User: The target is a Streptosporangiales protein annotated as "polyketide cyclase / dehydrase and lipid transport", possibly just one domain of it.

Target sequence: MSGMRFSFRSQRLPASVRTALATEPGERVLTHARSGEDGYVVATDQALFLPDGTRLPWHLVDKASWDEEGLTIVPTRGASHRVPAAEPGRLPEVVRERVMHSIVVSKYVTLEERGGGVRIVARRRPGTSELLWEFAFDPGMDPDDPGLRALAEQALEGMRRTMGV

Starting minibinder, 89 residues: RILLDLLKRVFTRENLERLRGMKERYRRSGDPERRKKVPFLEELERFVRQAAEALEREDYRRAREVRMQIIFDDGLNDVMLDLMAELRQ

Structure prediction before any mutation:
């Protein structure tokens, strides 16, 4: 990152960083925070951009958690991301709101014969009608158990019929 | 589009009548799991009224906020899905 610019009534995000973001047409930056010495975390109306250049559309973010040193971002698939951000500004509020807004439907289904349950969630890809459906089984349950998966899929199909999707 | 359709389908004044009927049926039910839902149906009625009023004045931000309050409370969400299942019949 090179050069210093003043922008008195706009984003404080350096222009070089903003230009390097792989945003979609019409995508708007909502807030940002510094990450480490030279990095930034940027939240837009469609995605979270991590300092390493990773773009996480909001429907691919499962949860975010927060401590004094920064954020932990858990995607719907793959490894968690740990992001330093000691002065996060509005970032935690914006991330929480966008992750919550991505959820179209959520339901916890008790599987009494199995001693637990499953959460079925549909998240909407920003700017589209595309849904990503995910299962989250309770701890101690085997997510690869064909019986558990069959029960979860039956519940998902019921939810699709109820939602008209 | 899918979210807007959901808001308009669920948050109507007509559904306040449906919720009152559901509440009475659940209160009289022999199934204790249904009887446990009655307080959630009472609370859902209040949220549906608020969101329906918001939609009538085109306050979509408020209606979305109400929806979020429902879906992140498992009890409220569960009875909202029961309501939606009745709408499909």
């Amino acid at each position: 990152m090179s050069g210093m610019r003043f922008s008195f009534r706009s984003q404080r995000l350096p222009a070089s960083v903003r230009t390097a973001l792989a945003t979609e047409p019409g995508e708007r930056v909502l807030t940002h925070a510094r990450s480490g010495e030279d990095g930034y975390v940027v939240a837009t109306d469609q995605a979270l951009f991590l300092p390493d250049g990773t773009r996480l559309p909001w429907h691919l973010v499962d949860k975010a958690s927060w401590d004094e040193e920064g954020l932990t971002i858990v995607p719907t698939r793959g490894a968690s991301h740990r992001v330093p951000a000691a002065e996060p500004g509005r970032l935690p509020e914006v991330v929480r709101e966008r992750v919550m807004h991505s959820i179209v439907v959520s339901k916890y289904v008790t599987l009494e014969e199995r001693g637990g349950g499953v959460r079925i969630v549909a998240r909407r890809r920003p700017g589209t009608s595309e849904l990503l459906w995910e299962f989250a089984f309770d701890p101690g349950m085997d997510p690869d158990d064909p019986g558990l998966r069959a029960l979860a899929e039956q519940a998902l199909e019921g939810m699709r019929r109820t939602m008209g999707v | 589009r899918i979210l807007l359709d959901l808001l308009k389908r669920v948050f109507t004044r007509e559904n306040l009548e449906r919720l009152r009927g559901m509440k009475e049926r659940y209160r009289r039910s022999g199934d204790p799991e249904r009887r446990k839902k009655v307080p959630f149906l009472e609370e859902l009625e209040r949220f549906v009224r608020q969101a329906a009023e918001a939609l009538e004045r085109e306050d979509y931000r408020r209606a979305r906020e109400v929806r979020m309050q429902i879906i992140f409370d498992d009890g409220l969400n569960d009875v909202m899905l029961d309501l939606m299942a009745e709408l499909r019949q």

Where does the binder sit?

Advisor: It covers a stretch of the target that runs from helical M100 and H101 through loop residue I103 into the strand from V104 to Y108. The site also takes in the target's R119 and L131, on strands, and its C-terminal end, R161 to V165. The binder meets this surface with helices 1, 4 and 5. Every structure and effect here is computational, with each outcome decided by a prediction of the interface and not by an assay.

User: What does D78→K do to the starting design?

Advisor: It is expected to reduce affinity sharply. The binder's D78, on helix 5, forms a salt bridge with the target's K107. Lysine reverses the charge, and the variant has no reliable predicted placement on the target. The likely reason is that an attraction becomes a repulsion between two positive side chains. The starting sequence remains the working design, the one on which the next variant is built.

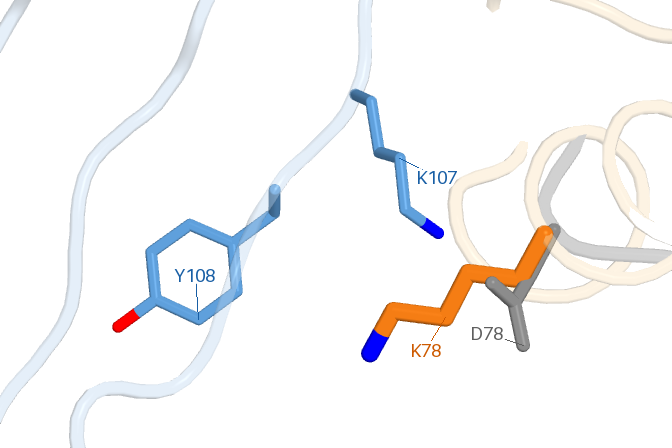
D78→K laid onto the earlier design's pose, with the old side chain in gray, the new one in orange and target residues K107 and Y108 in blue. Dashes in these pictures mark polar contacts in a single prediction; the text goes by what most predictions agree on, which may be fewer bonds.

User: How about R67→L, on helix 4?

Advisor: A large drop in affinity is predicted. The binder's R67 hydrogen-bonds to the backbone of the target's I103 and V104, a job that suits arginine's long reach and hydrogen-bond donors. Leucine is shorter and its side chain has no donor, which may be why the binding mode becomes uncertain. The working design keeps R67.

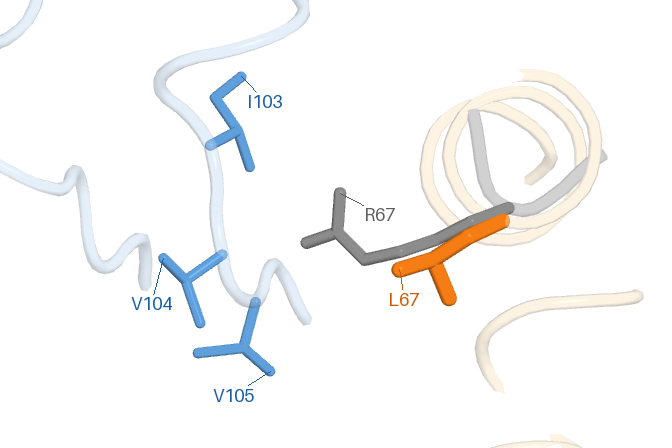
R67→L overlaid on the earlier pose, beside target residues I103, V104 and V105.

User: And R67→F at the same position?

Advisor: This too is expected to reduce affinity greatly, and it is set aside. Phenylalanine offers more surface than leucine, but its ring cannot replace the hydrogen bonds to the target's backbone. No dependable complex emerges, which suggests that hydrophobic bulk is a poor substitute for arginine's polar tip.

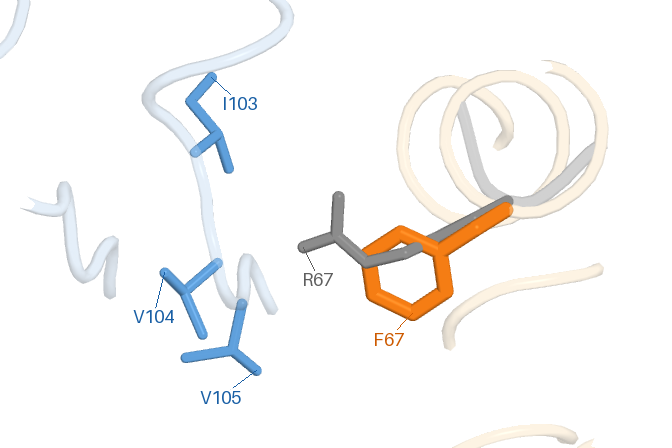
R67→F placed on the earlier pose, with target residues I103, V104 and V105.

User: What happens with D74→N?

Advisor: Predicted affinity falls steeply. D74, on the binder's helix 5, makes a salt bridge with the target's R119. Asparagine has nearly the same shape without the charge, yet the variant cannot be placed with any certainty. That points to the negative charge as the useful feature, and D74 stays.

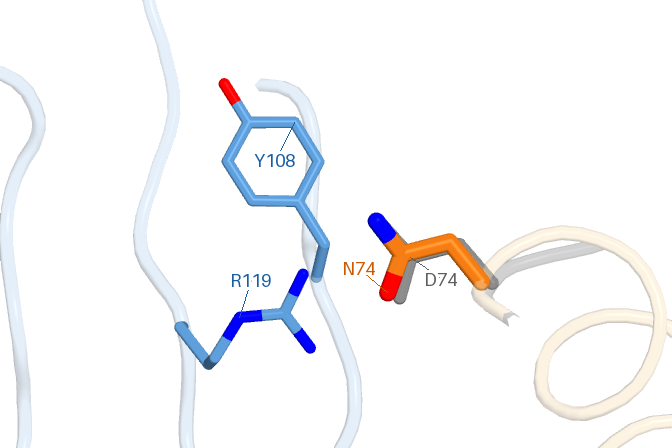
D74→N superimposed on the earlier pose, near target residues Y108 and R119.

User: What about R9→F, on helix 1?

Advisor: The mutation is expected to reduce affinity by a wide margin. The binder's R9 donates a hydrogen bond to the backbone of the target's M163, at the end of a helix, where exposed carbonyls generally welcome a positive donor. Phenylalanine cannot fill that role, a plausible reason why the modelled arrangement becomes unreliable. R9 is retained.

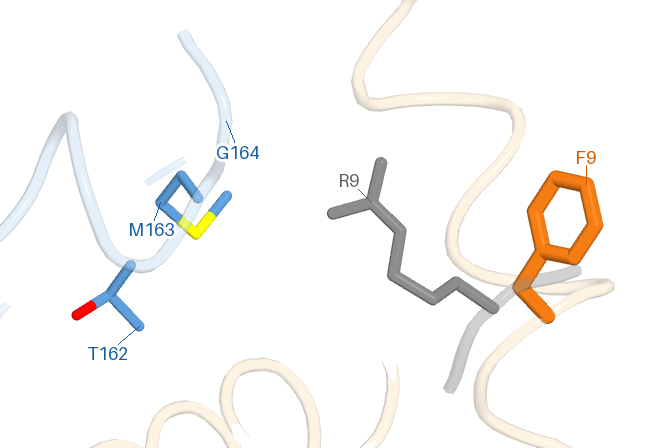
R9→F with target residues T162, M163 and G164.

User: How does M84→W compare?

Advisor: It is expected to reduce affinity, though less severely than the mutations so far. The binder's M84, on helix 5, rests against the target's M163. With tryptophan there is no trustworthy pose to inspect, but a large, rigid ring may fit poorly where flexible methionine can adapt. The working design is unchanged.

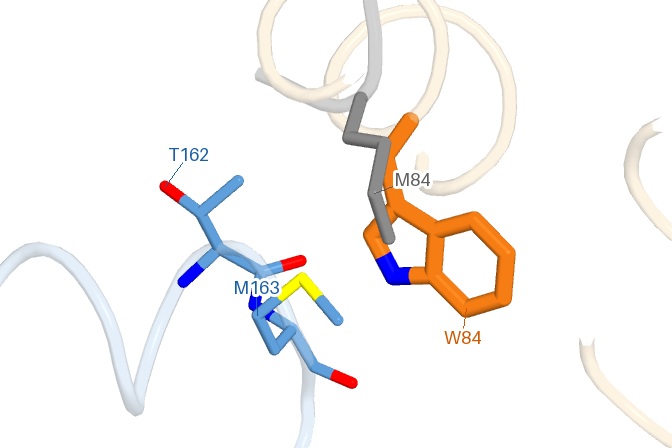
M84→W next to target residues T162 and M163.

User: And its neighbor, A85→E?

Advisor: This one is expected to enhance affinity. The binder's A85 only grazes the target's T162, whereas the longer glutamate reaches it with a hydrogen bond. The binder's R9 also picks up a hydrogen bond to the backbone of that threonine. Together these probably secure the end of the target's helix, and E85 joins the working design.

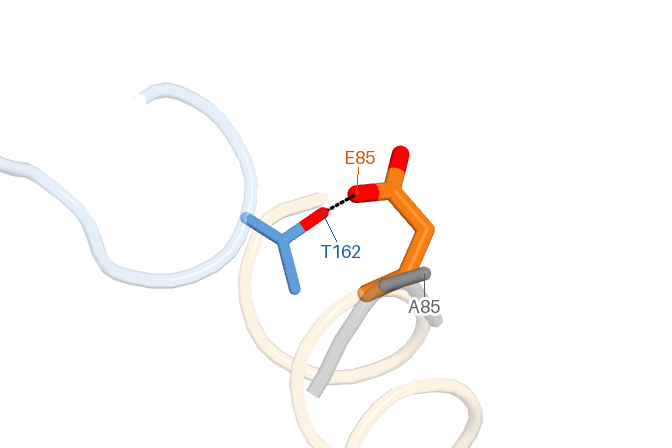
A85→E alongside target residue T162.

User: On that background, what does F72→Q do?

Advisor: Predicted affinity rises. F72, on the binder's helix 4, lies against the target's M100 and I103. Glutamine keeps the contact with M100 and gives up I103, while the binder's I71 gains contact with M100. A slimmer, more polar side chain may let the helix settle better, although the contacts alone do not clearly explain the gain. The working design now carries A85→E + F72→Q.

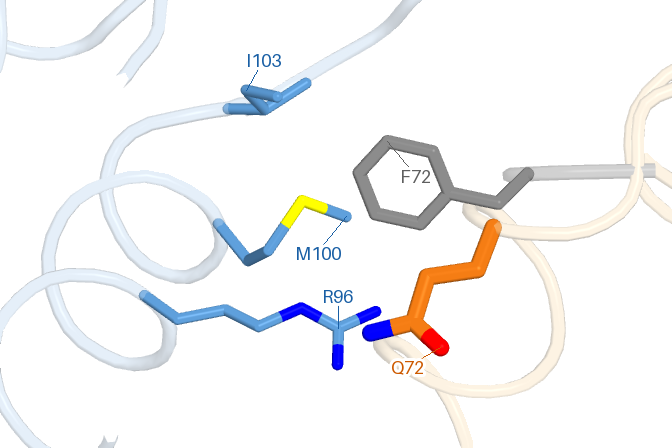
F72→Q among target residues R96, M100 and I103.

User: What is the outcome for R9→I?

Advisor: Isoleucine is expected to reduce affinity substantially. The hydrogen bond to the backbone of the target's M163 disappears, and the new side chain makes no consistent contact. Farther away, the binder's I71 leaves the target's M100, and the binder's N77 loses its hydrogen bond to the backbone of the target's S106. As with phenylalanine, a nonpolar residue seems unable to anchor helix 1 here, so R9 stays.

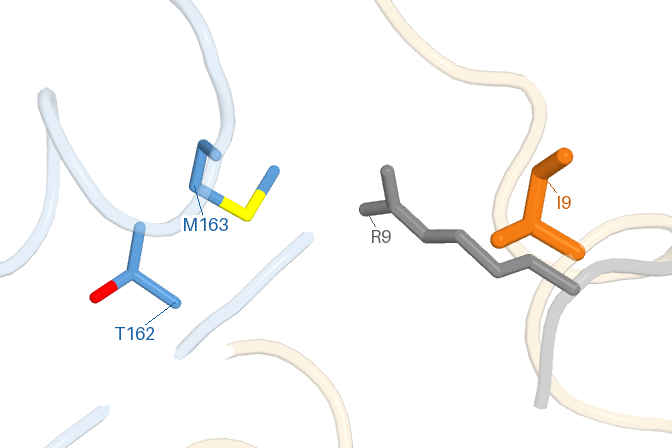
R9→I with target residues T162 and M163.

User: How does N77→V fare?

Advisor: It is expected to enhance affinity. On the binder's helix 5, N77 hydrogen-bonds to the backbone of the target's S106, while valine merely brushes V105 and S106. The gains appear elsewhere: the binder's I2 packs against the target's V165, its R67 bonds to the backbone of the target's H101, and its L81 meets the target's M163. Giving up the local hydrogen bond may allow the whole binder to seat better. The working design becomes A85→E + F72→Q + N77→V.

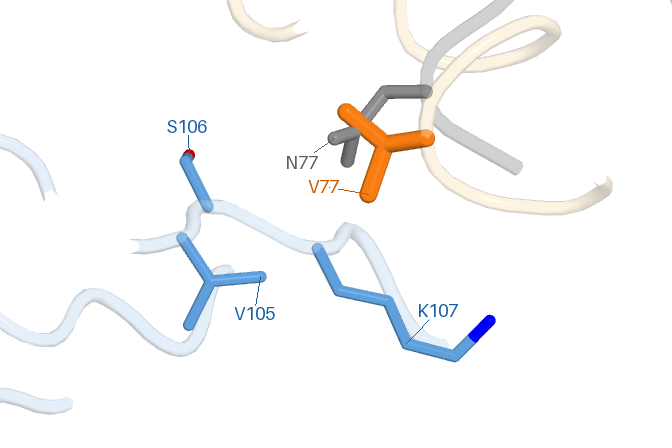
N77→V beside target residues V105, S106 and K107.

User: What does D74→N do in this newer setting?

Advisor: Affinity is again predicted to fall, though less than when this mutation is made in the starting design. Asparagine finds a hydrogen bond to the backbone of the target's Y108, but the salt bridge to the target's R119 is gone. A neutral hydrogen bond apparently does not make up for the charge pair, and the working design keeps D74.

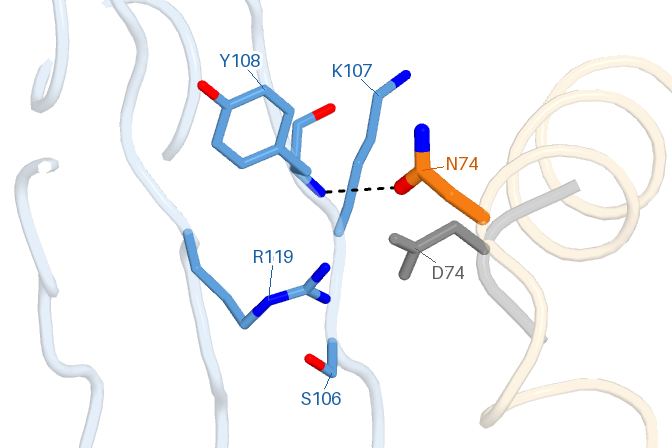
D74→N with target residues S106, K107, Y108 and R119.

User: And R67→A?

Advisor: A major loss of affinity is expected. In the working design, R67 bonds to the backbone of the target's H101 and I103. Cutting it back to alanine leaves no convincing bound arrangement. Since small, branched and aromatic replacements all fare badly, the missing arginine chemistry is a likelier cause than crowding. R67 remains.

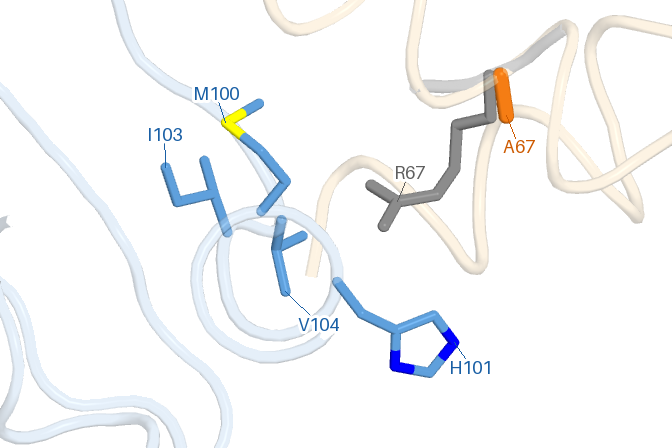
R67→A laid over the earlier pose, with target residues M100, H101, I103 and V104.

User: What about L6→I?

Advisor: Predicted affinity is about the same. L6, on the binder's helix 1, sits against the target's M163, and isoleucine makes only glancing contact with M163 and V104. Meanwhile the binder's L81 gains contact with the target's T162, and its R88 loses contact with the target's R161. These shifts may cancel out, and the working design keeps leucine.

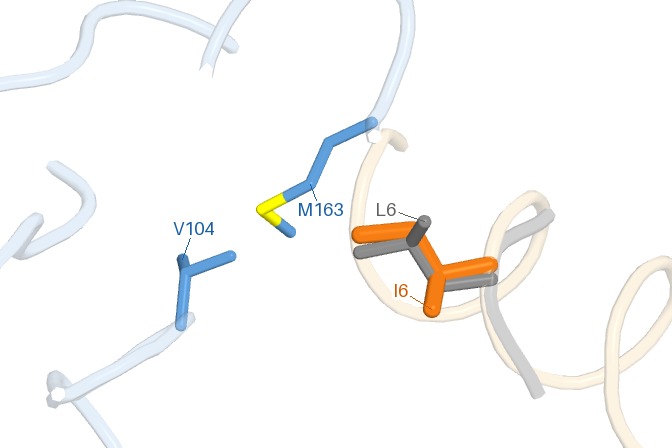
L6→I near target residues V104 and M163.

User: What does E33→K do, on helix 3?

Advisor: It is expected to leave affinity essentially unchanged. The binder's E33 has no lasting contact with the target, whereas lysine forms a salt bridge with the target's E112. That pair lies outside the main site, where competition from water may leave it little net value. The mutation is not carried forward.

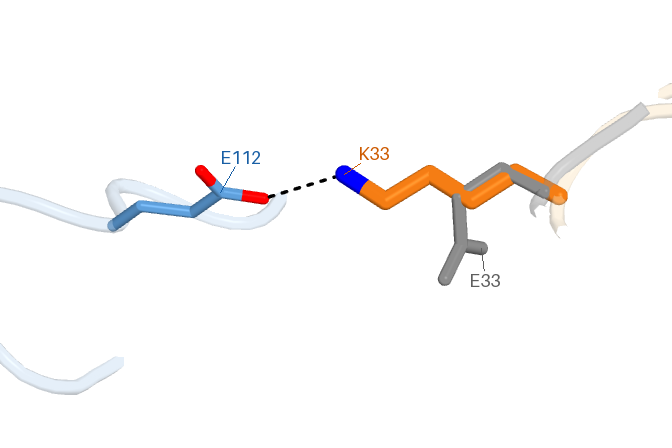
E33→K with target residue E112.

User: And K23→Y, on helix 2?

Advisor: No appreciable change in affinity is predicted. Neither lysine nor tyrosine engages the target consistently from this binder position, which probably explains why such different side chains perform alike. K23 stays.

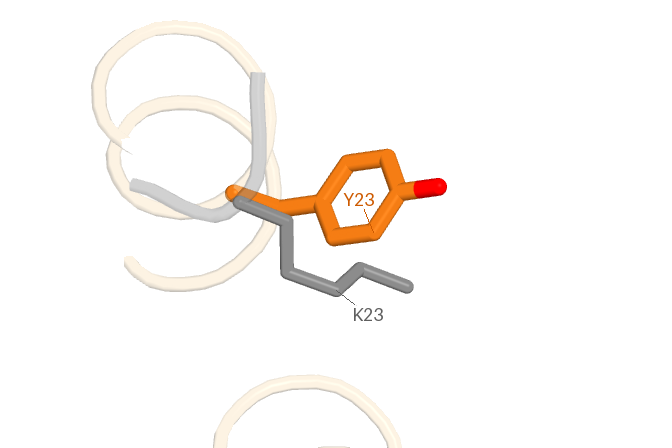
K23→Y, with no target residue close enough to be drawn.

User: How does Q72→S turn out?

Advisor: Expected affinity holds roughly level. The binder's Q72 leans on the target's M100, and the shorter serine scarcely reaches it, so that contact seems to contribute little. Taken with the phenylalanine result, this suggests the position is better off polar than large and aromatic. The working design retains Q72.

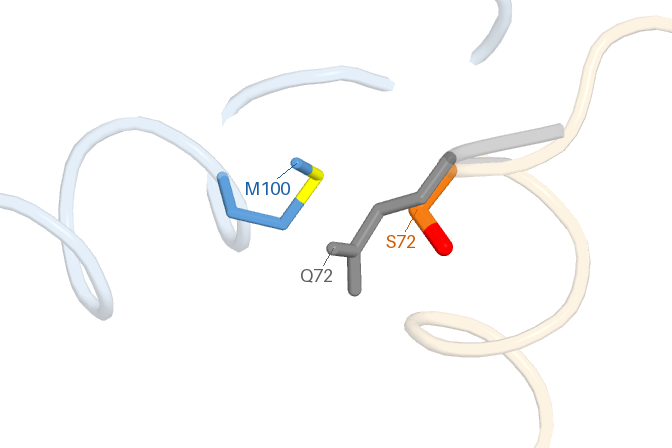
Q72→S beside target residue M100.

User: Which design ranks best overall?

Advisor: The one carrying A85→E + F72→Q + N77→V. Its interface is predicted with confidence, and together the mutations are expected to enhance affinity greatly over the start.

Its sequence: RILLDLLKRVFTRENLERLRGMKERYRRSGDPERRKKVPFLEELERFVRQAAEALEREDYRRAREVRMQIIQDDGLVDVMLDLMEELRQ

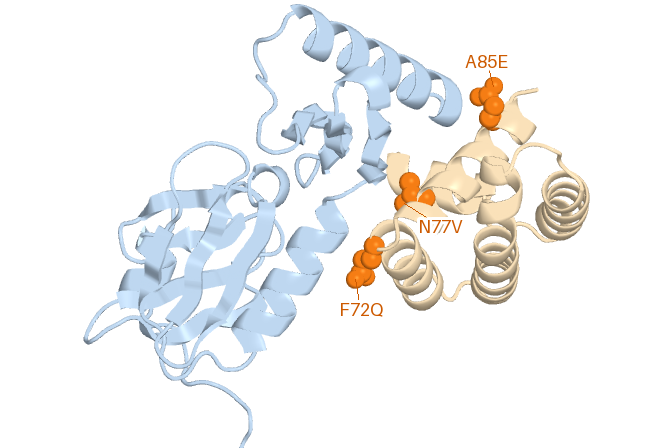
The whole final complex, with the target in pale blue, the binder in pale orange and the side chains that differ from the start as orange spheres.

User: So what does this target want from a binder?

Advisor: The predictions favor charged anchors around a hydrophobic patch. Arginine suits binder positions 9 and 67, reaching the target's backbone at M163 and at H101 and I103, respectively. Aspartate suits positions 74 and 78, opposite the target's R119 and K107, and glutamate at 85 adds a hydrogen bond to the target's T162.

For packing, the binder's L6, L81 and M84 gather around the target's M163, its M68 and I71 cover the target's M100, H101 and I103, and its I2 and L3 meet the target's V104, R124, L131 and V165. Of these binder positions only 6 and 84 are varied, with isoleucine tolerated at 6 and methionine preferred to tryptophan at 84. The predictions also favor glutamine or serine at 72, and valine over asparagine at 77, while the mutations at 23 and 33 make little difference.

What they count against most is a nonpolar residue in place of either anchoring arginine, a neutralized charge at 74 or a reversed charge at 78.